User: The target is a BYS1 domain protein from leotiomyceta.

Target sequence: MRFFLQTLVALATSVSATGIAVILNNSPRPIYVWSVGASIGPRRDIKAGGIYWEEMRRDDMTGGVAIKVTKSADGLYSGAPQQVFAYNLDGATVWYDLSTVFGEPFAGYRLEVVGDHGGTILWPNGTHPGGSQVKTAPSEGNVFFSIDPRA

Starting nanobody, numbered sequentially along the chain: DVQLVESGGGLVQPGGSLRLSCAASGFTFSDYDMGWFRQAPGKEREFIGAIRAKNGKTFYAVSEKGRFTISRDNSKNTLYLQMNSLRPEDTAVYYCAAAVIDEDDYNFDFYWGQGTLVTVSS

Structure prediction before any mutation:
Amino acid sequence: MRFFLQTLVALATSVSATGIAVILNNSPRPIYVWSVGASIGPRRDIKAGGIYWEEMRRDDMTGGVAIKVTKSADGLYSGAPQQVFAYNLDGATVWYDLSTVFGEPFAGYRLEVVGDHGGTILWPNGTHPGGSQVKTAPSEGNVFFSIDPRA
Amino acid sequence: DVQLVESGGGLVQPGGSLRLSCAASGFTFSDYDMGWFRQAPGKEREFIGAIRAKNGKTFYAVSEKGRFTISRDNSKNTLYLQMNSLRPEDTAVYYCAAAVIDEDDYNFDFYWGQGTLVTVSS
């Protein structure tokens, strides 16, 4: 009995080529997260030691996505300091960065973004270290943002 | 009632392999992202990796890349962790987890299993 194995293999190649954006909250405090494109996504509350993830996407209006992190539950709307972890899918490449708005909520922490087969952003003191904070990686890989107490 | 029951732990020599299973019940398994965590004696619980419900995409903590493989079988409501090239520092209780969002307080959190012990020793 001979087969149509090649047809099944062709169907399997339709799997998405984009990776996952991840936030590891290794701080002793909860954090509050919004995924922001043209619209503001729902708030997600991440416990101390917790983790957040989303499939990376290209926003129809803005192209890029800013994942905004605050230390207070109403922080996005109250003008609290925000840590911004942003990514932009551009074909086979994802561009990512760290920035802040209204202050540096994680000053004193070690902040790190690591893209699979890509560049690393390091804020060893949780404050902007100067210079460009933009890095790239293949878009099929994952991008991990870690919030750690300093060693 | 959400229940997650891990199995397949035990004693293994360095360099060995184990396959852990997690049997899920009390929820629609195929709708939930699933993860594996571990806790070594005297340490905080540590993320190993996860698998998406939507598209089966896996991702792993940077430190665990290359040795561990997560898979799921939605027809059996079962999550798997294949562990290869085991080392003594992999000795821990391994936990299965289902990612949940609590609508009352927006928590992105987990339902946890009771754990299965893996001991890697000569």

All structures and binding outcomes here are computed predictions, not measurements.

The first step is A50N in the binder's CDR2, where Ala50 rests against target Trp53. What happens?

Advisor: By the model, the variant is far less likely to bind. No reliable complex is predicted, so there are no new contacts to inspect. The space beside the tryptophan ring may be too tight or too nonpolar for asparagine. The starting design remains the parent, the design on which the next step is made.

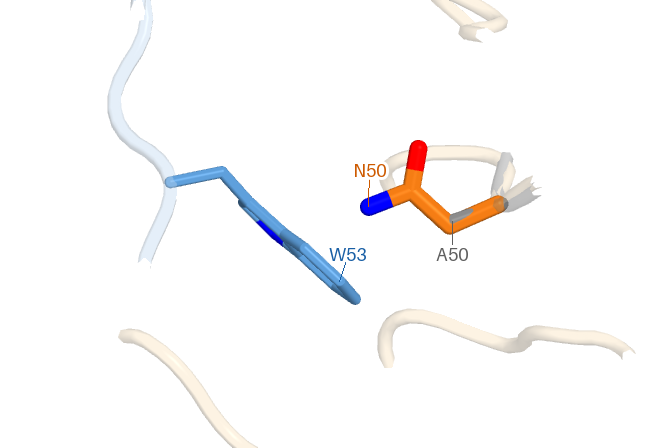
A50N laid onto the parent's pose beside target Trp53, with the old side chain gray, the new one orange and the target blue. Each close-up shows one of several predicted models, with close polar atoms joined by dashes; only those that persist from model to model count as bonds in the text.

User: What about Y106G with N107K in CDR3? Tyr106 lies against target Arg43 and forms a backbone hydrogen bond with target Asp45, which Asn107 only grazes.

Advisor: Binding becomes much less likely in the model, which cannot place the binder with confidence. Glycine removes the ring and may loosen the backbone pairing, while lysine could be repelled by target Lys47. Either could be responsible, and neither is kept.

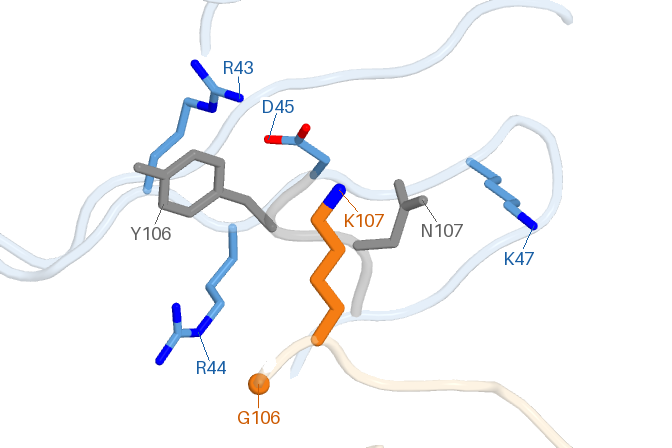
Y106G and N107K overlaid on the parent's pose, with target Arg43, Arg44, Asp45 and Lys47.

User: Next come F108P and F110L. Phe108 touches target Arg44, Ile46, Ile51, Tyr52 and Trp53, and pairs with the backbone of target Asp45. Phe110 meets target Ile51 and Trp53.

Advisor: The model makes this pair far less likely to bind and gives no dependable arrangement. Proline lacks a backbone NH for strand pairing, and both aromatic rings disappear from a largely hydrophobic patch. Both effects plausibly matter, but this step cannot separate them.

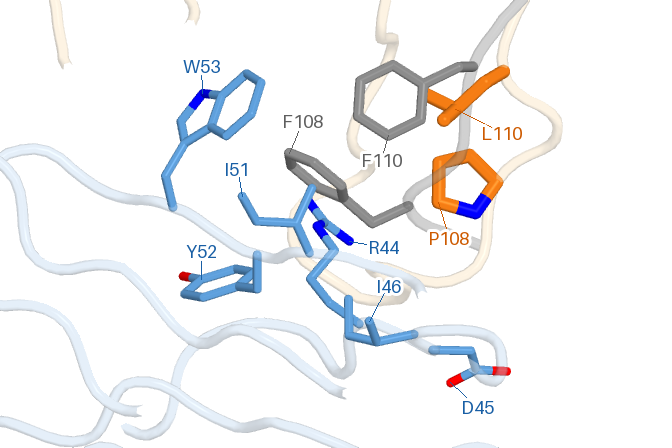
F108P and F110L on the parent's pose, near target Asp45, Ile46, Ile51 and Trp53.

User: How does N107T fare, given that Asn107 only brushes target Asp45?

Advisor: It is more likely to bind, by the model. Thr107 sits against target Asp45 and Lys47, although binder Phe108 loses contact with target Arg44. Threonine's branched side chain favors an extended backbone, which probably suits a segment running alongside a target strand. This variant becomes the parent.

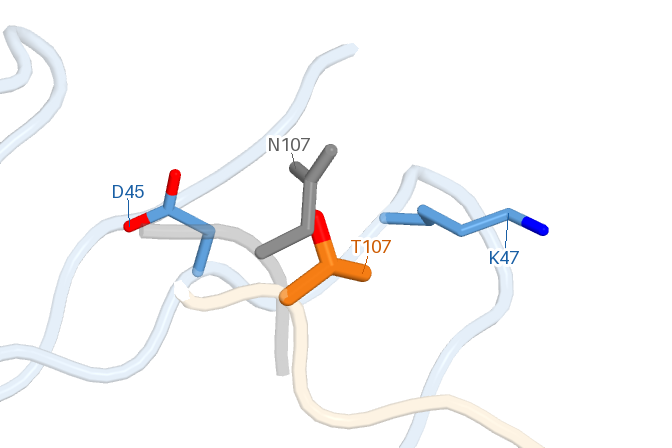
N107T beside target Asp45 and Lys47.

User: Binder Asp109 lies against target Lys47 and forms a salt bridge with it. What does D109E do?

Advisor: The predicted chance of binding falls sharply, and no trustworthy pose emerges. Since the charge is unchanged, the extra methylene may spoil the geometry of the salt bridge or the loop. Asp109 stays.

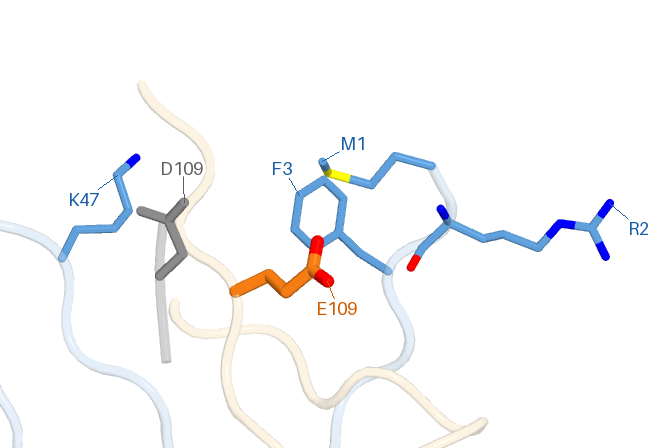
D109E placed on the parent's pose, with target Met1, Arg2, Phe3 and Lys47.

User: In CDR1, Asp33 touches target Trp53 and hydrogen-bonds to it. And with D33N?

Advisor: The model rates it much less likely to bind. Asn33 still touches the ring, but the hydrogen bond is gone and the binder shifts. Its Asp102 gains a salt bridge to target Arg44, while its Phe47, Lys57 and Ile101 lose packing contacts. A carboxylate probably accepts the indole NH's hydrogen bond better, helping to fix the pose.

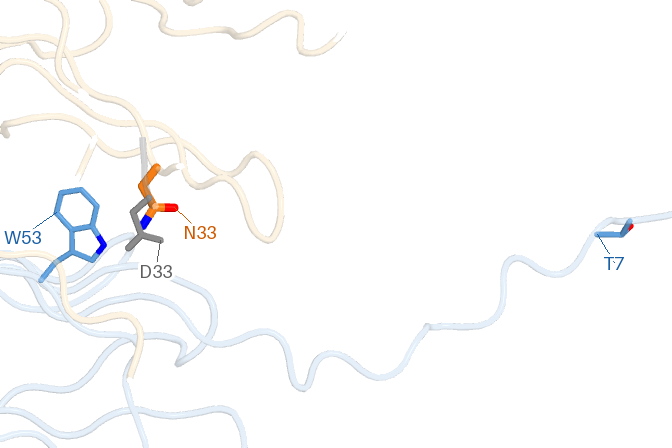
D33N with target Thr7 and Trp53.

User: What about T107K, where the parent's threonine contacts target Asp45 and Lys47?

Advisor: Binding is far less likely by the model, with no convincing complex. Lysine might seem a partner for target Asp45, but target Arg43, Arg44 and Lys47 make this stretch positive overall. Repulsion and the loss of branching are both plausible causes. Thr107 is retained.

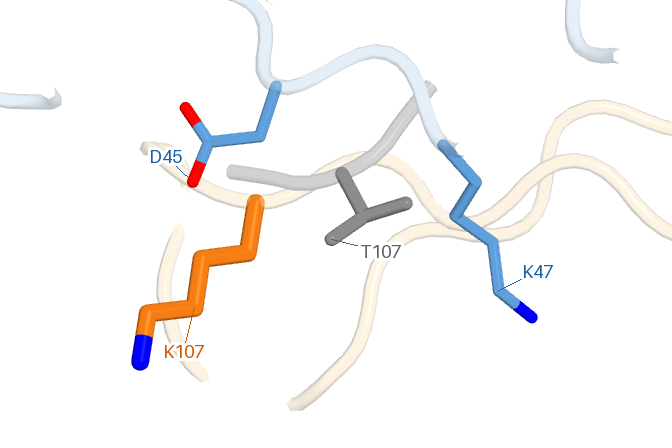
T107K near target Asp45 and Lys47.

User: In the parent's CDR2, Arg52 leans on target Ile20 and forms a salt bridge with target Glu55. How does R52L compare?

Advisor: This variant is more likely to bind, according to the model, and becomes the parent. Leu52 contacts both of those residues, while binder Thr107 loses its packing with target Asp45. A compact hydrophobic side chain beside the isoleucine seems to be worth more than the salt bridge.

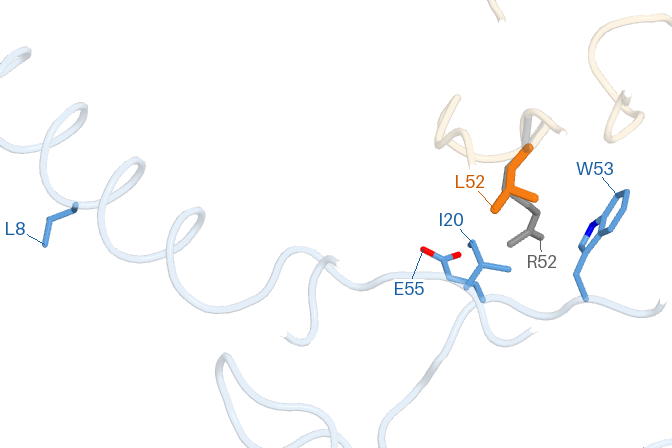
R52L among target Leu8, Ile20, Trp53 and Glu55.

User: The next step pairs K57R with F108L. Lys57 hydrogen-bonds to target Thr18, touches target Ile20 and forms a salt bridge with target Glu55. Phe108 bonds to the target's Asp45 backbone and contacts its Ile46, Ile51, Tyr52 and Trp53.

Advisor: Together they make binding more likely in the model, and both carry forward. Arg57 rests on target Ala17 and hydrogen-bonds to the backbones of target Thr18 and Glu140. Leu108 keeps the backbone bond and the contacts with target Ile46 and Trp53. Binder Phe47 and Ala50 leave that tryptophan, but Phe47 reaches target Phe144, and binder Thr58 gains a backbone hydrogen bond to target Asn142. Arginine may help by bridging two target loops, though neither substitution can be credited alone.

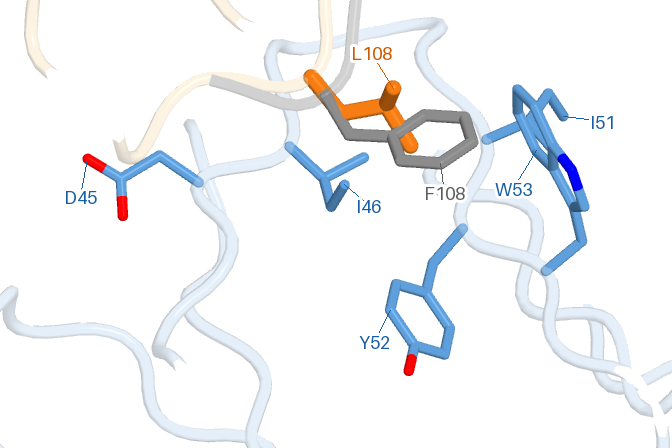
F108L with target Asp45, Ile46, Ile51, Tyr52 and Trp53.

User: What of L108N with F110E? Both old residues touch target Trp53, and Leu108 also meets target Ile46 and the Asp45 backbone.

Advisor: The model finds this design far less likely to bind. Asn108 touches only target Arg44, without the backbone bond, and Glu110 moves to target Gly50 and the Ile51 backbone. Both leave target Trp53, as does binder Ala99, though binder Leu52 reaches it. Polar groups are probably poor cover for this hydrophobic patch.

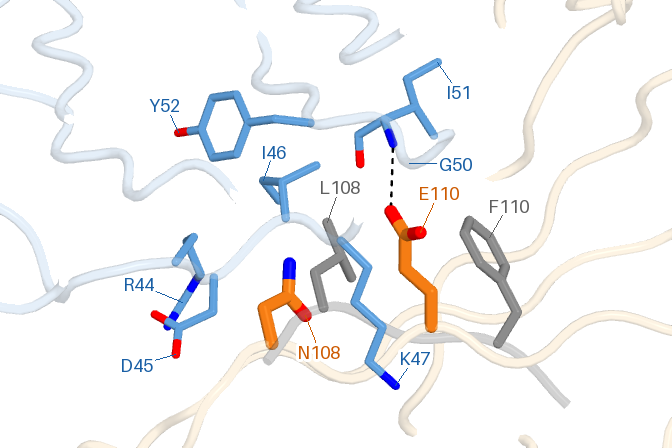
L108N and F110E near target Arg44, Asp45, Ile46, Gly50 and Ile51.

User: And L52R with F110M? Leu52 contacts target Ile20 and Glu55, and Phe110 contacts target Trp53.

Advisor: Predicted binding is much less likely, and the binder's placement is uncertain. Restoring arginine undoes an earlier gain, and flexible methionine may cover the tryptophan less well than a ring does. Their separate shares are unknown.

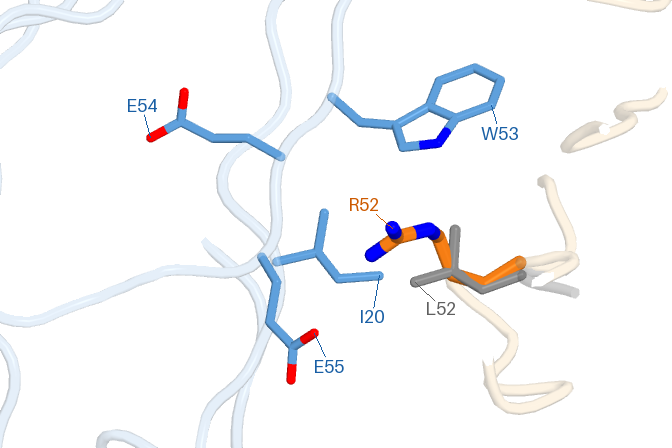
L52R beside target Ile20, Trp53, Glu54 and Glu55.

User: Now take N55R with Y106K. Asn55, in CDR2, hydrogen-bonds to target Glu55. Tyr106 touches target Arg43 and Asp45 and pairs with the latter's backbone.

Advisor: By the model, the pair is less likely to bind. Arg55 forms a salt bridge with target Glu55, but Lys106 keeps only the backbone bond, and binder Asp105 loses its backbone hydrogen bond to target Arg44. Swapping a ring for a positive charge near two arginines may outweigh the new bridge.

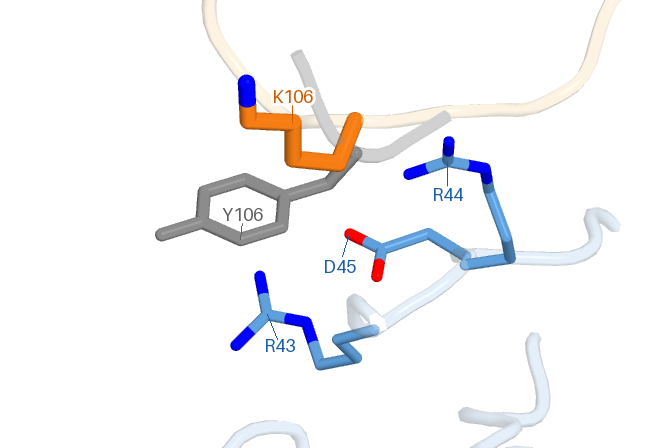
Y106K with target Arg43, Arg44 and Asp45.

User: Suppose N55R comes with I101D instead. Asn55 bonds to target Glu55, and Ile101 in CDR3 lies against target Arg44.

Advisor: This also lowers the modelled likelihood of binding. Asp101 makes a salt bridge with target Arg44, but Arg55 finds no consistent partner. Binder Leu52 loses target Glu55, and binder Leu108 loses target Trp53. The added charge pair apparently does not make up for the lost contacts.

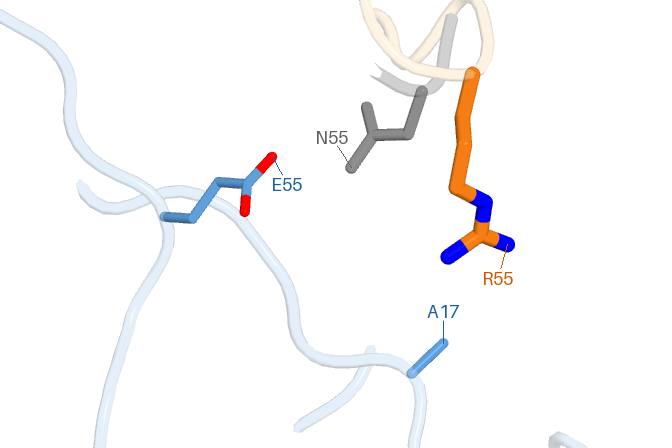
N55R near target Ala17 and Glu55.

User: Phe59 in CDR2 covers target Ile20, Val22 and Trp53. What follows from F59L?

Advisor: The variant is less likely to bind in the model. Leu59 touches the same residues, so its contacts alone do not explain the result. Nearby, binder Phe47 and Ala50 gain target Trp53 while binder Leu108 loses it. Leucine may fill the site less completely.

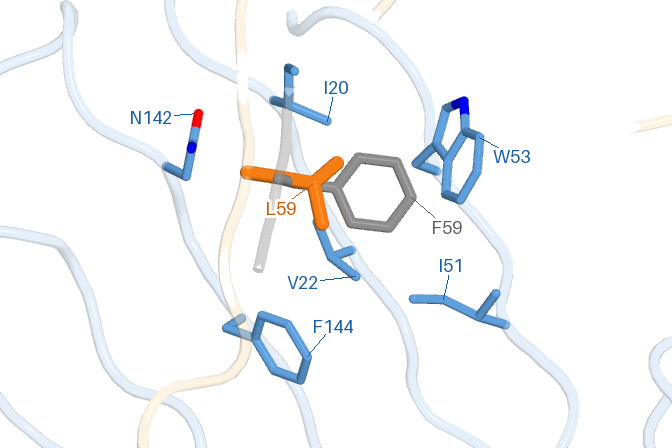
F59L among target Ile20, Val22, Trp53 and Phe144.

User: What about L108W? Leu108 meets target Ile46 and Trp53 and bonds to the target's Asp45 backbone.

Advisor: The model judges binding less likely. Trp108 keeps those contacts and adds target Arg44, Tyr52 and a hydrogen bond to the target's Ile51 backbone. However, binder Asp105 loses its bond to target Arg44, and binder Tyr106 its packing with target Asp45. The bulky ring may displace the neighboring stretch of CDR3.

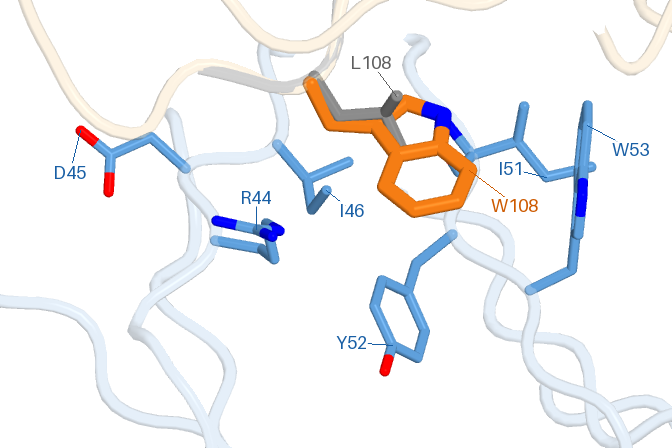
L108W with target Arg44, Asp45, Ile46, Ile51, Tyr52 and Trp53.

User: And L108S with F110W? Leu108 touches target Ile46, and both old side chains touch target Trp53.

Advisor: This design is predicted to be less likely to bind than the parent. Ser108 retains only the backbone bond to target Asp45, while Trp110 still meets target Trp53. A larger ring at 110 seems unable to replace leucine's packing at 108.

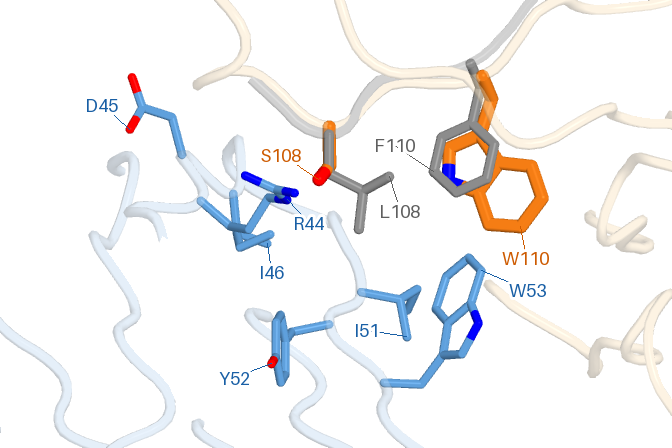
L108S and F110W near target Asp45, Ile46, Ile51 and Trp53.

User: How about L52K with T107S? Leu52 rests on target Ile20 and Glu55, and Thr107 on target Lys47.

Advisor: The modelled likelihood of binding drops steeply, leaving no credible pose. Lysine returns a long, charged side chain to 52, and serine removes the branching at 107. Each plausibly erodes an earlier gain, and the parent stands.

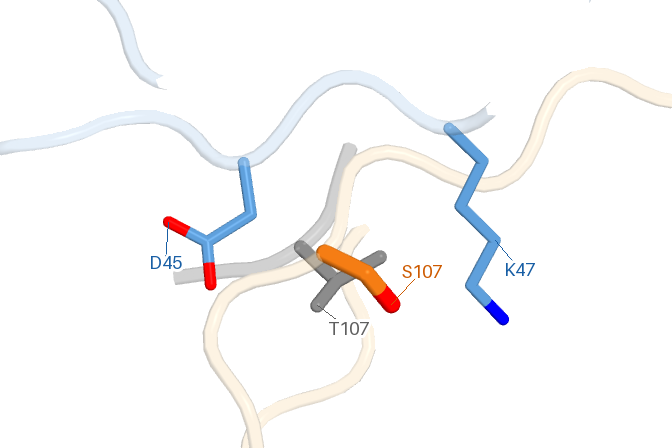
T107S beside target Asp45 and Lys47.

User: What does N55D do, given Asn55's hydrogen bond to target Glu55?

Advisor: It is about as likely to bind as the parent, by the model, and is not adopted. Asp55 puts a negative charge near target Glu55, but binder Arg57 forms a salt bridge with that glutamate, and binder Lys65 forms one with target Asp116. These effects may cancel.

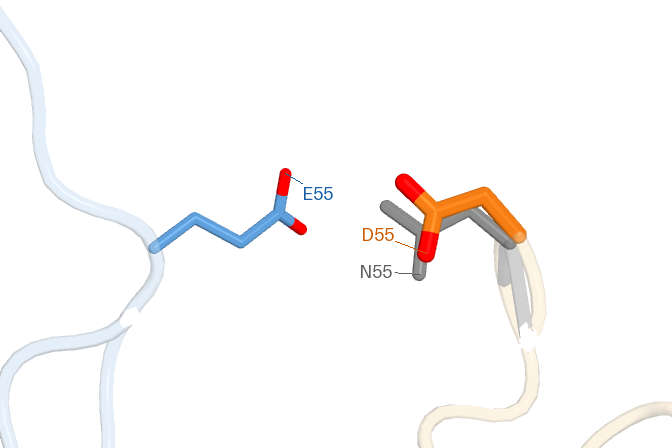
N55D next to target Glu55.

User: Which design is best overall, and what does this target want from a binder?

Advisor: The best carries R52L, K57R, N107T and F108L. By the model it is far more likely to bind than the start, and its interface is confidently predicted.

Final sequence: DVQLVESGGGLVQPGGSLRLSCAASGFTFSDYDMGWFRQAPGKEREFIGAILAKNGRTFYAVSEKGRFTISRDNSKNTLYLQMNSLRPEDTAVYYCAAAVIDEDDYTLDFYWGQGTLVTVSS

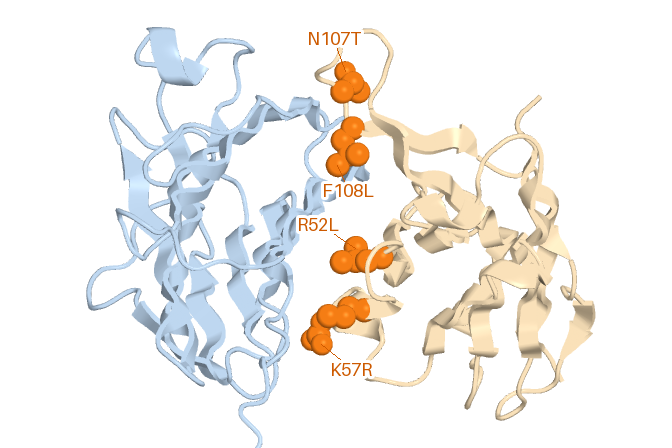
The final complex, with the target pale blue, the binder pale orange and side chains that differ from the start as orange spheres.

The predictions favor surrounding target Trp53 and its hydrophobic neighbors with binder Asp33 as a hydrogen-bond acceptor, phenylalanine at 59, leucine at 52 and a medium-sized hydrophobic residue at 108. They also favor binder Phe110 on that tryptophan and Arg57 between the target's loops, though these positions change only in paired substitutions.

Along the target's Arg43 to Lys47 stretch, they favor a CDR3 that pairs backbone to backbone, with Thr107, the short acidic Asp109 and, on paired evidence, Ile101 and Tyr106. Binder position 55 accepts either asparagine or aspartate.

They disfavor asparagine at binder positions 33 and 50, positive charge at 52 or 107, tryptophan at 108, glutamate at 109, and probably proline at 108 or polar residues at 108 and 110. An extra salt bridge or a larger side chain brings no predicted benefit here when it costs existing packing or backbone hydrogen bonds.